# Side-chain swaps in a minibinder against alpha-ribazole phosphatase

The target is alpha-ribazole phosphatase from Clostridiaceae.

Target sequence: MTRFYFVRHGTTDSNVKGIYYGRTDSALNGRGILQAKDLCQTFSLVDFDEIYTSPMKRCRDTVEIITTKKEIRVEEKLVEMDFGLWEGMHYTECMKIYPKEYENWCSDYKKYTPPNGEKYTDFYDRIYHFYHNVLKELQGNILIVSHKGVLQLLISLLLNEDDSLFWNFDFMPGKYSILEKELNHCTVKNLNI

Starting binder sequence: MTEEEAEALAVKTVKRMTGRPEEPTVEDTHLPETENGEFFFHLVDGSLIRVRVATGEVTPILI

This is the structural model for those sequences.
């Protein structure tokens, strides 16, 4: 029996609707700190066997507030997608400045890459390697603190071993979700609570 | 198609994709300045949805 606790980091001031925000390394804002403190209270009776976090500051801040456990594993594969030159840019500015590139992106983000950004296939491959070599072997209560896109791919991998369910799940800042795995079967118990 | 029709299509598509029983809430709408027109809908959950006016094609945008 494995129980995954998926947490999207708390809110930052860089979390602005319509702005590409992947590798920009912002700290939690006041709301994000309160979100992490609420999670700390909620998890006060949960004994985590393993804790993994994205190395990005917003995730490290979140996990360090959630728990005082000594063994927090920083996992480079859990960083958000790199949007390259679109980092900090509103999608309407992307359309204005990079019209052809943005249209291609909207039509097929698996084929087209933001200028100087990360290929979707590279994003997929690093998260798949973490899933296959780490998550599949874990037992007990597991905390994963990461980003929206990473968690969307991880839940799809746990449920279907591919990215086909990527768009079927959402992850809200400062919320947690629970998945349970027995043998080859994974169940979503809670989403964004 | 009208903005209301495009919004309804975006909401229906997101609801079908996610399987949620409740209606997704649209927070904001953007209309690019093009005659062939498309709508971009921001949902409260942070999703960005494109609807092409001419075809009714609905596309979730990775953001």
């Amino acid at each position: 029996m494995t129980r995954f606790y998926f947490v999207r980091h708390g809110t930052t001031d860089s979390n602005v609707k319509g702005i590409y925000y992947g590798r920009t390394d912002s700290a939690l804002n006041g709301r994000g700190i309160l979100q992490a403190k609420d999670l700390c209270q909620t998890f006060s009776l949960v004994d985590f066997d393993e804790i993994y976090t994205s190395p990005m500051k917003r995730c490290r801040d979140t996990v360090e507030i959630i728990t005082t456990k000594k063994e927090i594993r920083v996992e480079e594969k859990l960083v958000e997608m790199d949007f390259g030159l679109w980092e900090g840019m509103h999608y309407t500015e992307c359309m204005k400045i990079y019209p052809k590139e943005y249209e291609n992106w909207c039509s097929d983000y698996k084929k087209y890459t933001p200028p100087n950004g990360e290929k979707y296939t590279d994003f997929y491959d690093r998260i798949y390697h973490f899933y296959h070599n780490v998550l599949k072997e874990l037992q007990g209560n597991i905390l994963i603190v990461s980003h929206k896109g990473v968690l969307q791919l991880l839940i799809s991998l746990l449920l279907n071993e591919d990215d086909s369910l990527f768009w079927n799940f959402d992850f809200m800042p400062g919320k947690y979700s629970i998945l349970e795995k027995e043998l080859n079967h994974c169940t979503v118990k809670n989403l964004n609570i | 198609m009208t903005e209301e029709e495009a919004e309804a299509l975006a909401v229906k598509t997101v609801k079908r994709m996610t399987g949620r029983p409740e209606e997704p809430t649209v927070e904001d709408t953007h209309l690019p300045e093009t005659e062939n027109g498309e709508f971009f809908f921001h949902l409260v959950d942070g999703s960005l949805i494109r609807v092409r006016v001419a075809t009714g094609e609905v596309t979730p945008i990775l953001i």

All structures are computed, and every statement about binding is a prediction drawn from the modeled interface rather than a measurement.

## I61V

Predicted affinity is essentially unchanged with I61V, so the starting design remains the baseline, the design against which each candidate is compared. Binder position 61 lies in the C-terminal loop and rests against target C106. Valine keeps this contact despite being a methyl group shorter, which suggests that either branched hydrophobic side chain will serve. A few interactions elsewhere disappear at no evident cost, among them the salt bridge from binder R20 to target D170.

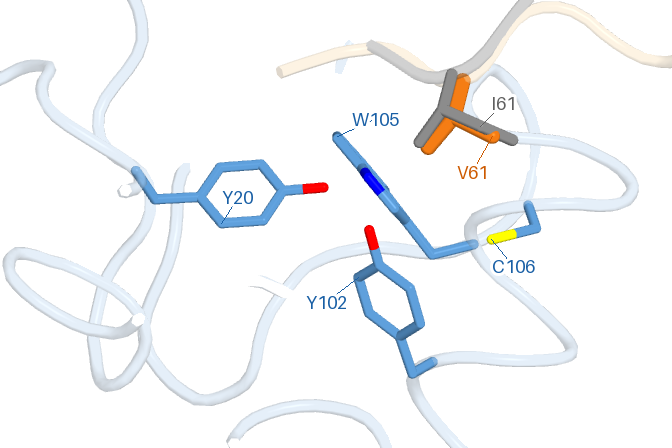
The I61V swap near target Y20, Y102, W105 and C106, with the old side chain in gray, the new one in orange and target residues in blue. Here and below, any dashes link polar atoms that lie close in one sampled model; the text counts only contacts that most of the models share.

## H30K/L62F/I63N

With H30K/L62F/I63N, predicted affinity falls sharply, and the candidate is dropped. In the baseline, H30 on the binder's first strand lies against target Y91 and T92. Binder L62 nestles among target M81, W105, Y109, F166 and W167, with backbone hydrogen bonds to Y20 and W105, while the terminal I63 touches target G18, I19, Y20 and Y91.

The candidate has no reliable binding geometry, so its new contacts are unknown. Added charge, bulk and polarity at these packing positions could each be disruptive, and the swaps cannot be judged separately here.

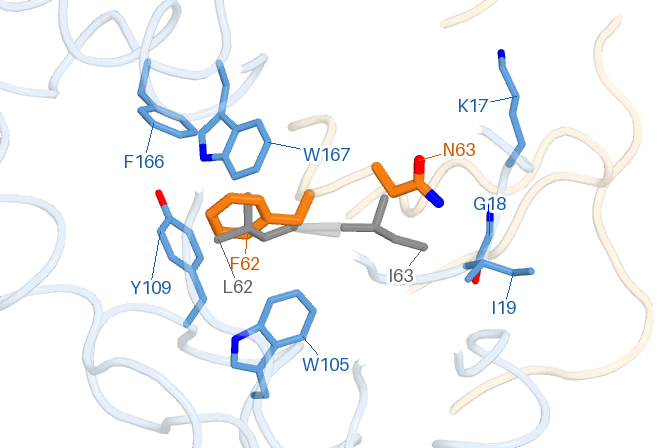
L62F and I63N with target K17, G18, I19, W105, Y109, F166 and W167.

## L48F

L48F lowers predicted affinity and is not kept. Both leucine and phenylalanine at this position on the binder's third strand contact target Y91, so the ring finds no new partner. Meanwhile, the backbone hydrogen bond between binder V44 and target K17 is lost. That bond also vanishes harmlessly with I61V, making it a weak explanation. The larger ring may simply fit less comfortably against the tyrosine.

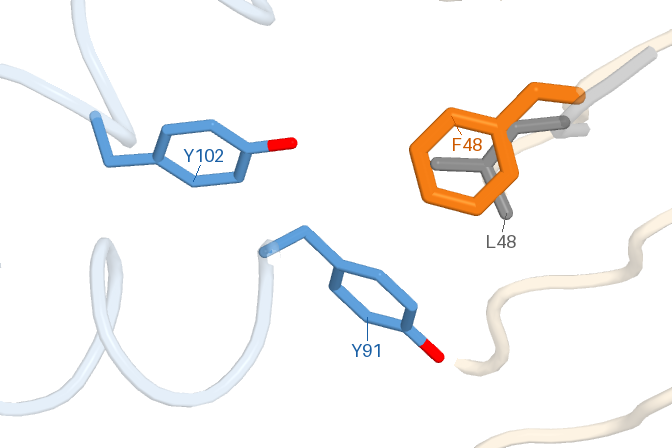
L48F beside target Y91 and Y102.

## H30Y/P60K/L62P

A steep fall in predicted affinity follows H30Y/P60K/L62P, leaving the baseline as it is. The model no longer places the binder with any certainty. Besides altering H30 and L62, this candidate replaces P60, which sits on the binder's fourth strand against target W167.

Proline at 62 lacks an amide hydrogen and cannot reach as far as leucine, so it could disturb both the hydrogen bonding and the packing there. Lysine at 60 brings a charge to an aromatic surface. These are plausible contributors, but no swap is isolated.

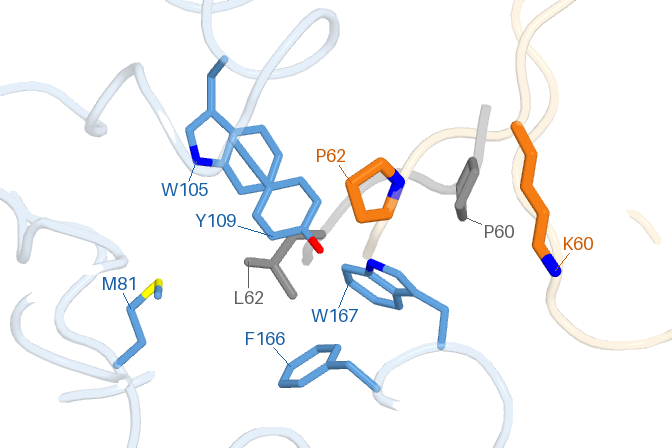
L62P and P60K with target M81, W105, Y109, F166 and W167.

## I61R

Predicted affinity drops heavily with I61R, which is discarded. Isoleucine contacts target C106, whereas the arginine candidate yields no dependable arrangement of the complex. Since valine is tolerated here, the position probably needs a compact, nonpolar side chain, and a long, charged one may be hard to accommodate.

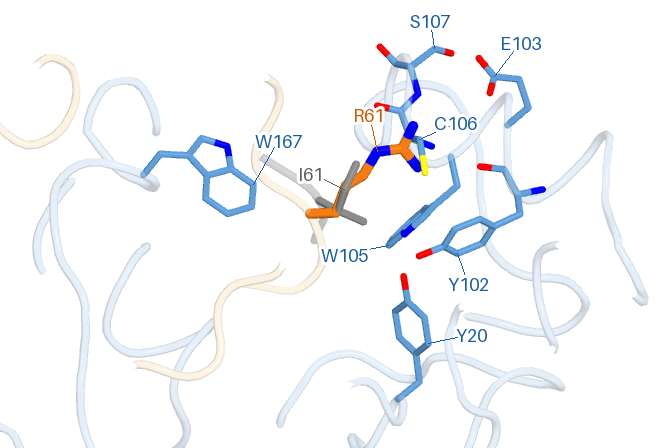
I61R laid onto the baseline's pose, near target Y102, E103, W105, C106 and W167.

## I63W

I63W also brings a large fall in predicted affinity and is set aside. The binder's terminal isoleucine fits against the target loop at G18, I19 and Y20 and also reaches Y91. With tryptophan, no convincing bound structure emerges. The swap preserves hydrophobic character, so the size and shape of the rigid indole are the likelier problem.

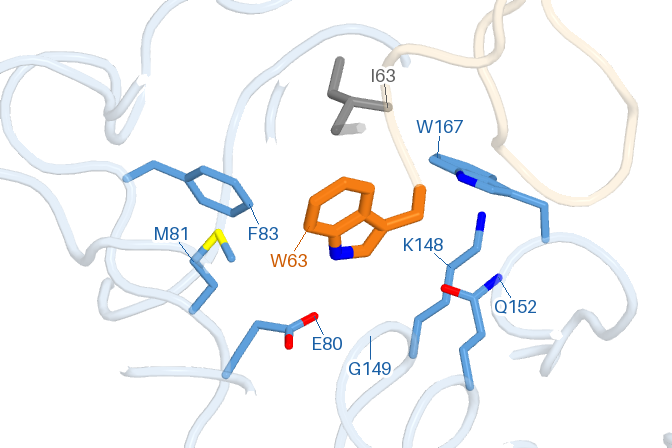
I63W laid onto the baseline's pose, near target E80, M81, F83, K148 and W167.

## D45Q/S47Y/P60D

For D45Q/S47Y/P60D, predicted affinity falls, and the baseline stands. Binder D45 occupies a loop close to the similarly charged target D170, and S47, on the third strand, only grazes target K148. Neutral glutamine might be expected to ease the repulsion. However, the candidate also adds a bulky ring at 47 and puts a carboxylate where P60 meets target W167. Its placement is too uncertain to assign contacts, and any benefit from D45Q cannot be separated from the other swaps.

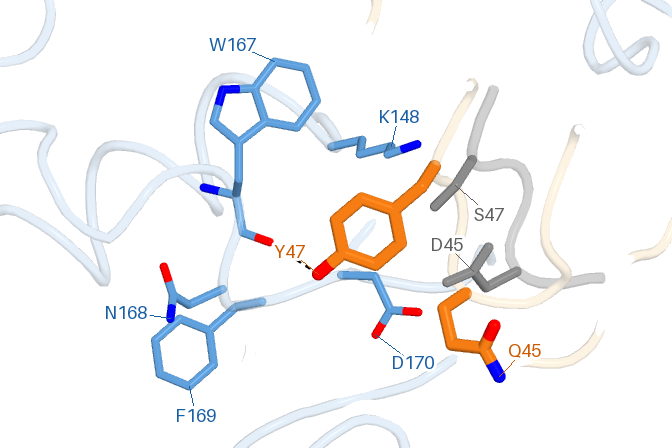
D45Q and S47Y with target K148, W167, N168, F169 and D170.

## T18L

T18L leaves predicted affinity about level and is not adopted. Threonine in the binder's first helix only brushes target W167 and N168, whereas leucine packs against W167. Binder L31 also gains contact with target Y91. In exchange, binder H30 loses target Y91 and T92, and binder M17 loses its backbone hydrogen bond to target N168. The gains and losses appear to cancel.

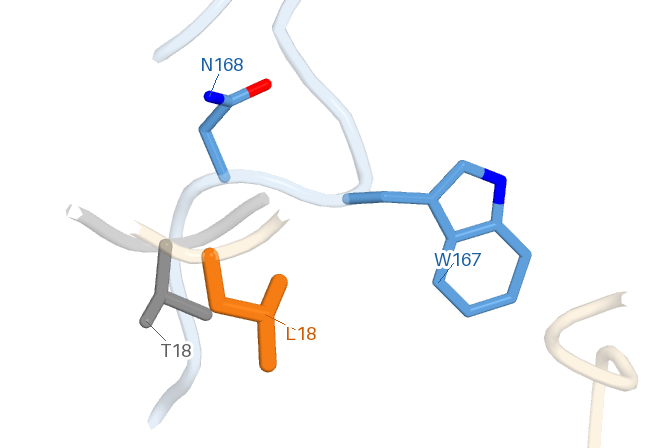
T18L beside target W167 and N168.

## P32S

Predicted affinity rises markedly with P32S, and this candidate becomes the baseline. Neither proline nor serine at this position on the binder's first strand touches the target consistently, so local contacts do not explain the result.

The gains appear in the binder's helix. M17 gives up its hydrogen bond to target N168 and instead packs against D170, forming a hydrogen bond between the two backbones, while binder T18 meets target M172. The salt bridge from binder R20 to target D170 is lost. Removing proline may relax the strand and let the whole binder settle differently.

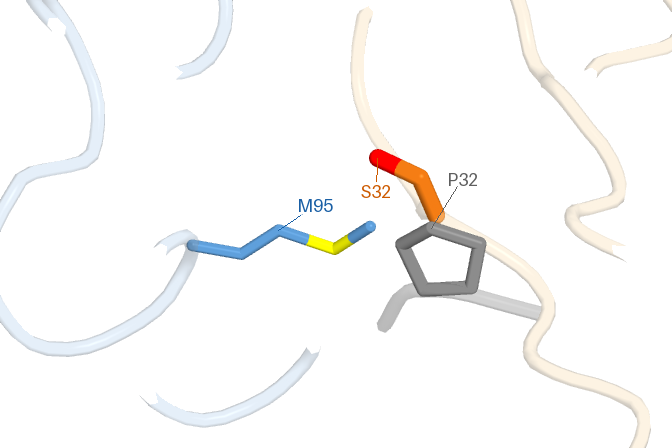
P32S near target M95.

## D28E

D28E raises predicted affinity further and is carried forward alongside P32S. Aspartate on the binder's first strand hardly reaches target H90 and Y91. Glutamate hydrogen-bonds to both and packs against Y91. Because the charge is the same, the benefit probably comes from the extra methylene, which brings the carboxylate within range. Elsewhere, binder H42 gains a hydrogen bond to the backbone of target N15, and binder M17 stops packing against target D170.

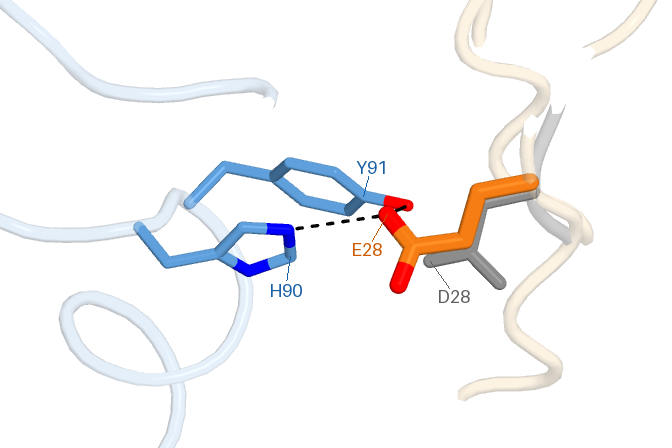
D28E with target H90 and Y91.

## H30V

Under H30V, predicted affinity falls a long way, so histidine stays. In the current baseline, binder H30 spans target Y91, T92 and M95. The shorter valine retains Y91 and T92 but misses M95.

The binder's helix also suffers: M17 loses its backbone bond to target D170, and T18 loses both its packing on target M172 and its backbone bond to N192. The return of the salt bridge between binder R20 and target D170 does not compensate. Histidine's fit here may help hold the whole binder in register.

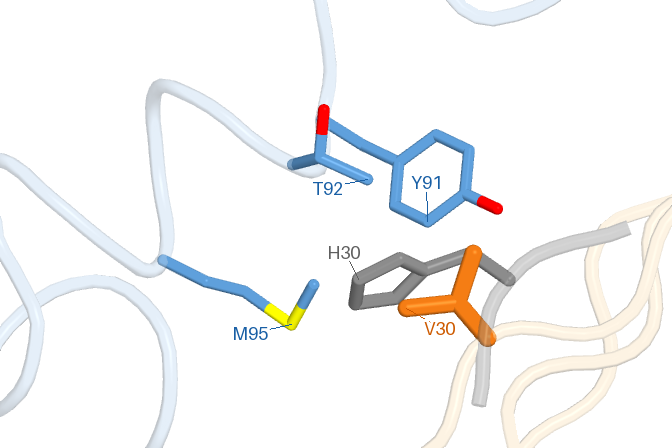
H30V with target Y91, T92 and M95.

## L62F

Tested alone, L62F reduces predicted affinity, and the baseline is retained. Phenylalanine keeps leucine's packing partners and backbone hydrogen bonds, and it additionally reaches target F83, Y120 and F123. Yet the binder's helix again loses its links to the target's D170 backbone, M172 and N192, with binder M17 reverting to target N168. The larger ring may fit this pocket only at the expense of the binder's seating elsewhere, so touching more residues need not be an advantage.

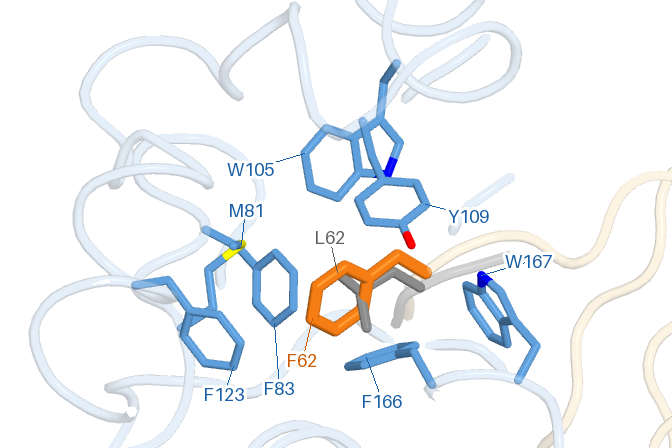
L62F among target M81, F83, W105, Y109, F123, F166 and W167.

## R20L/H30V/S32W

Predicted affinity falls substantially for R20L/H30V/S32W, and the candidate goes no further. In the baseline, binder R20 lies in a loop, packing against target N192 and hydrogen-bonding to its backbone, while binder S32 has no lasting partner. The candidate's contacts cannot be read because its docking is unreliable. H30V is already costly alone and could account for the fall, which leaves the other swaps unresolved.

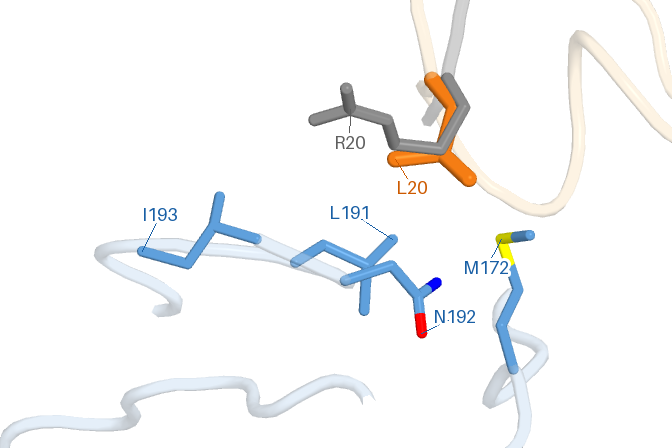
R20L laid onto the baseline's pose, near target M172, L191, N192 and I193.

## P60R

With P60R, predicted affinity falls steeply, and proline is kept. Arginine still touches target W167, but the binder moves: its M17 loses both W167 and the backbone bond to target D170, and its T18 leaves target M172. Lysine and aspartate at 60 also appear in candidates that fare worse, although alongside other swaps. A compact, uncharged residue probably seats best against this tryptophan.

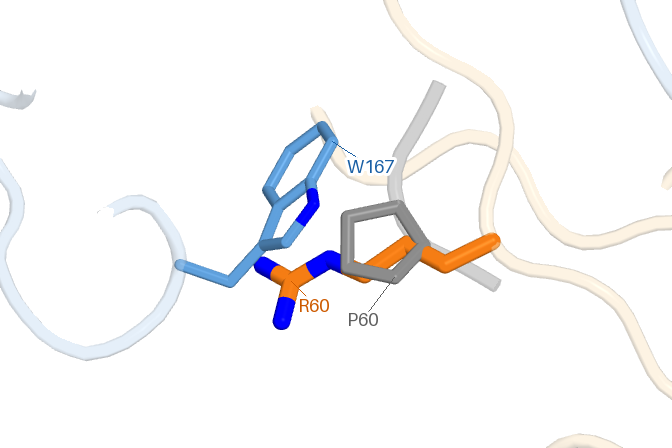
P60R beside target W167.

## R20L/S32W/H42F

R20L/S32W/H42F produces a large rise in predicted affinity, and all three swaps enter the baseline. Binder L20 still packs against target N192, though without arginine's hydrogen bond. Where serine had no steady contact, binder W32 lies across target M95, P99, Y102 and E103. Nearby, binder T34 and N36 gain hydrogen bonds to target E103, and binder E38 no longer sits close to that like charge.

On the binder's second strand, H42 had contacted target V16, K17, G18 and Y91, with hydrogen bonds to the N15 and G18 backbones. F42 makes no persistent target contact, and binder E28 and H30 also stop packing against target Y91.

The broad tryptophan contact is an attractive explanation, but no candidate isolates it. The contrast with R20L/H30V/S32W shows that the shared swaps can succeed when H30 is retained and H42F is included.

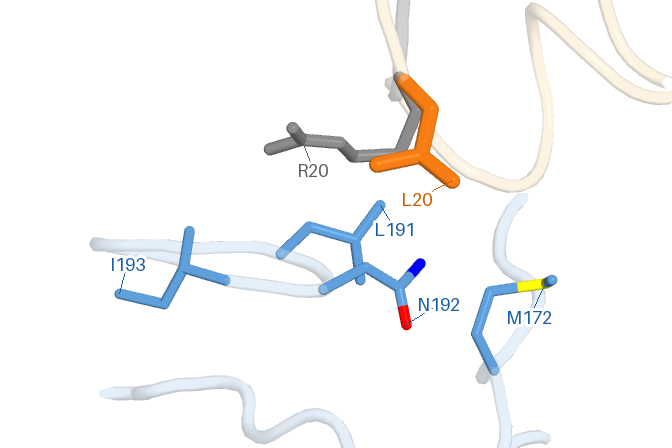
R20L near target M172, L191, N192 and I193.

## The final design

The best design carries R20L/D28E/P32W/H42F relative to the start. Its predicted affinity is far higher, and its interface is modeled with confidence.

Final binder sequence: MTEEEAEALAVKTVKRMTGLPEEPTVEETHLWETENGEFFFFLVDGSLIRVRVATGEVTPILI

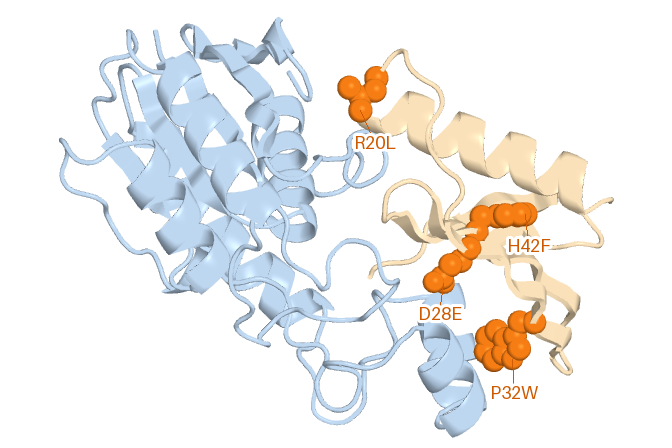
The final complex, with the target in pale blue, the binder in pale orange and the side chains that differ from the start as orange spheres.

## What the predictions favor

The predictions favor compact, nonpolar side chains at the binder's C terminus: proline at 60 against target W167, isoleucine or valine at 61 against C106, leucine at 62 in the largely aromatic pocket, and isoleucine at 63 against G18, I19 and Y20. They disfavor arginine at 60 or 61 and aromatic rings at 62 or 63. Leucine likewise does better than phenylalanine at binder position 48, beside target Y91.

On the binder's first strand, they favor glutamate at 28 to reach target H90 and Y91, histidine over valine at 30, and a residue other than proline at 32. Tryptophan there covers the target helix around M95 and Y102, though its benefit is seen only together with binder L20 and F42. Finally, the stronger predicted designs keep binder M17 and T18 against target D170 and M172, links that even distant swaps can undo.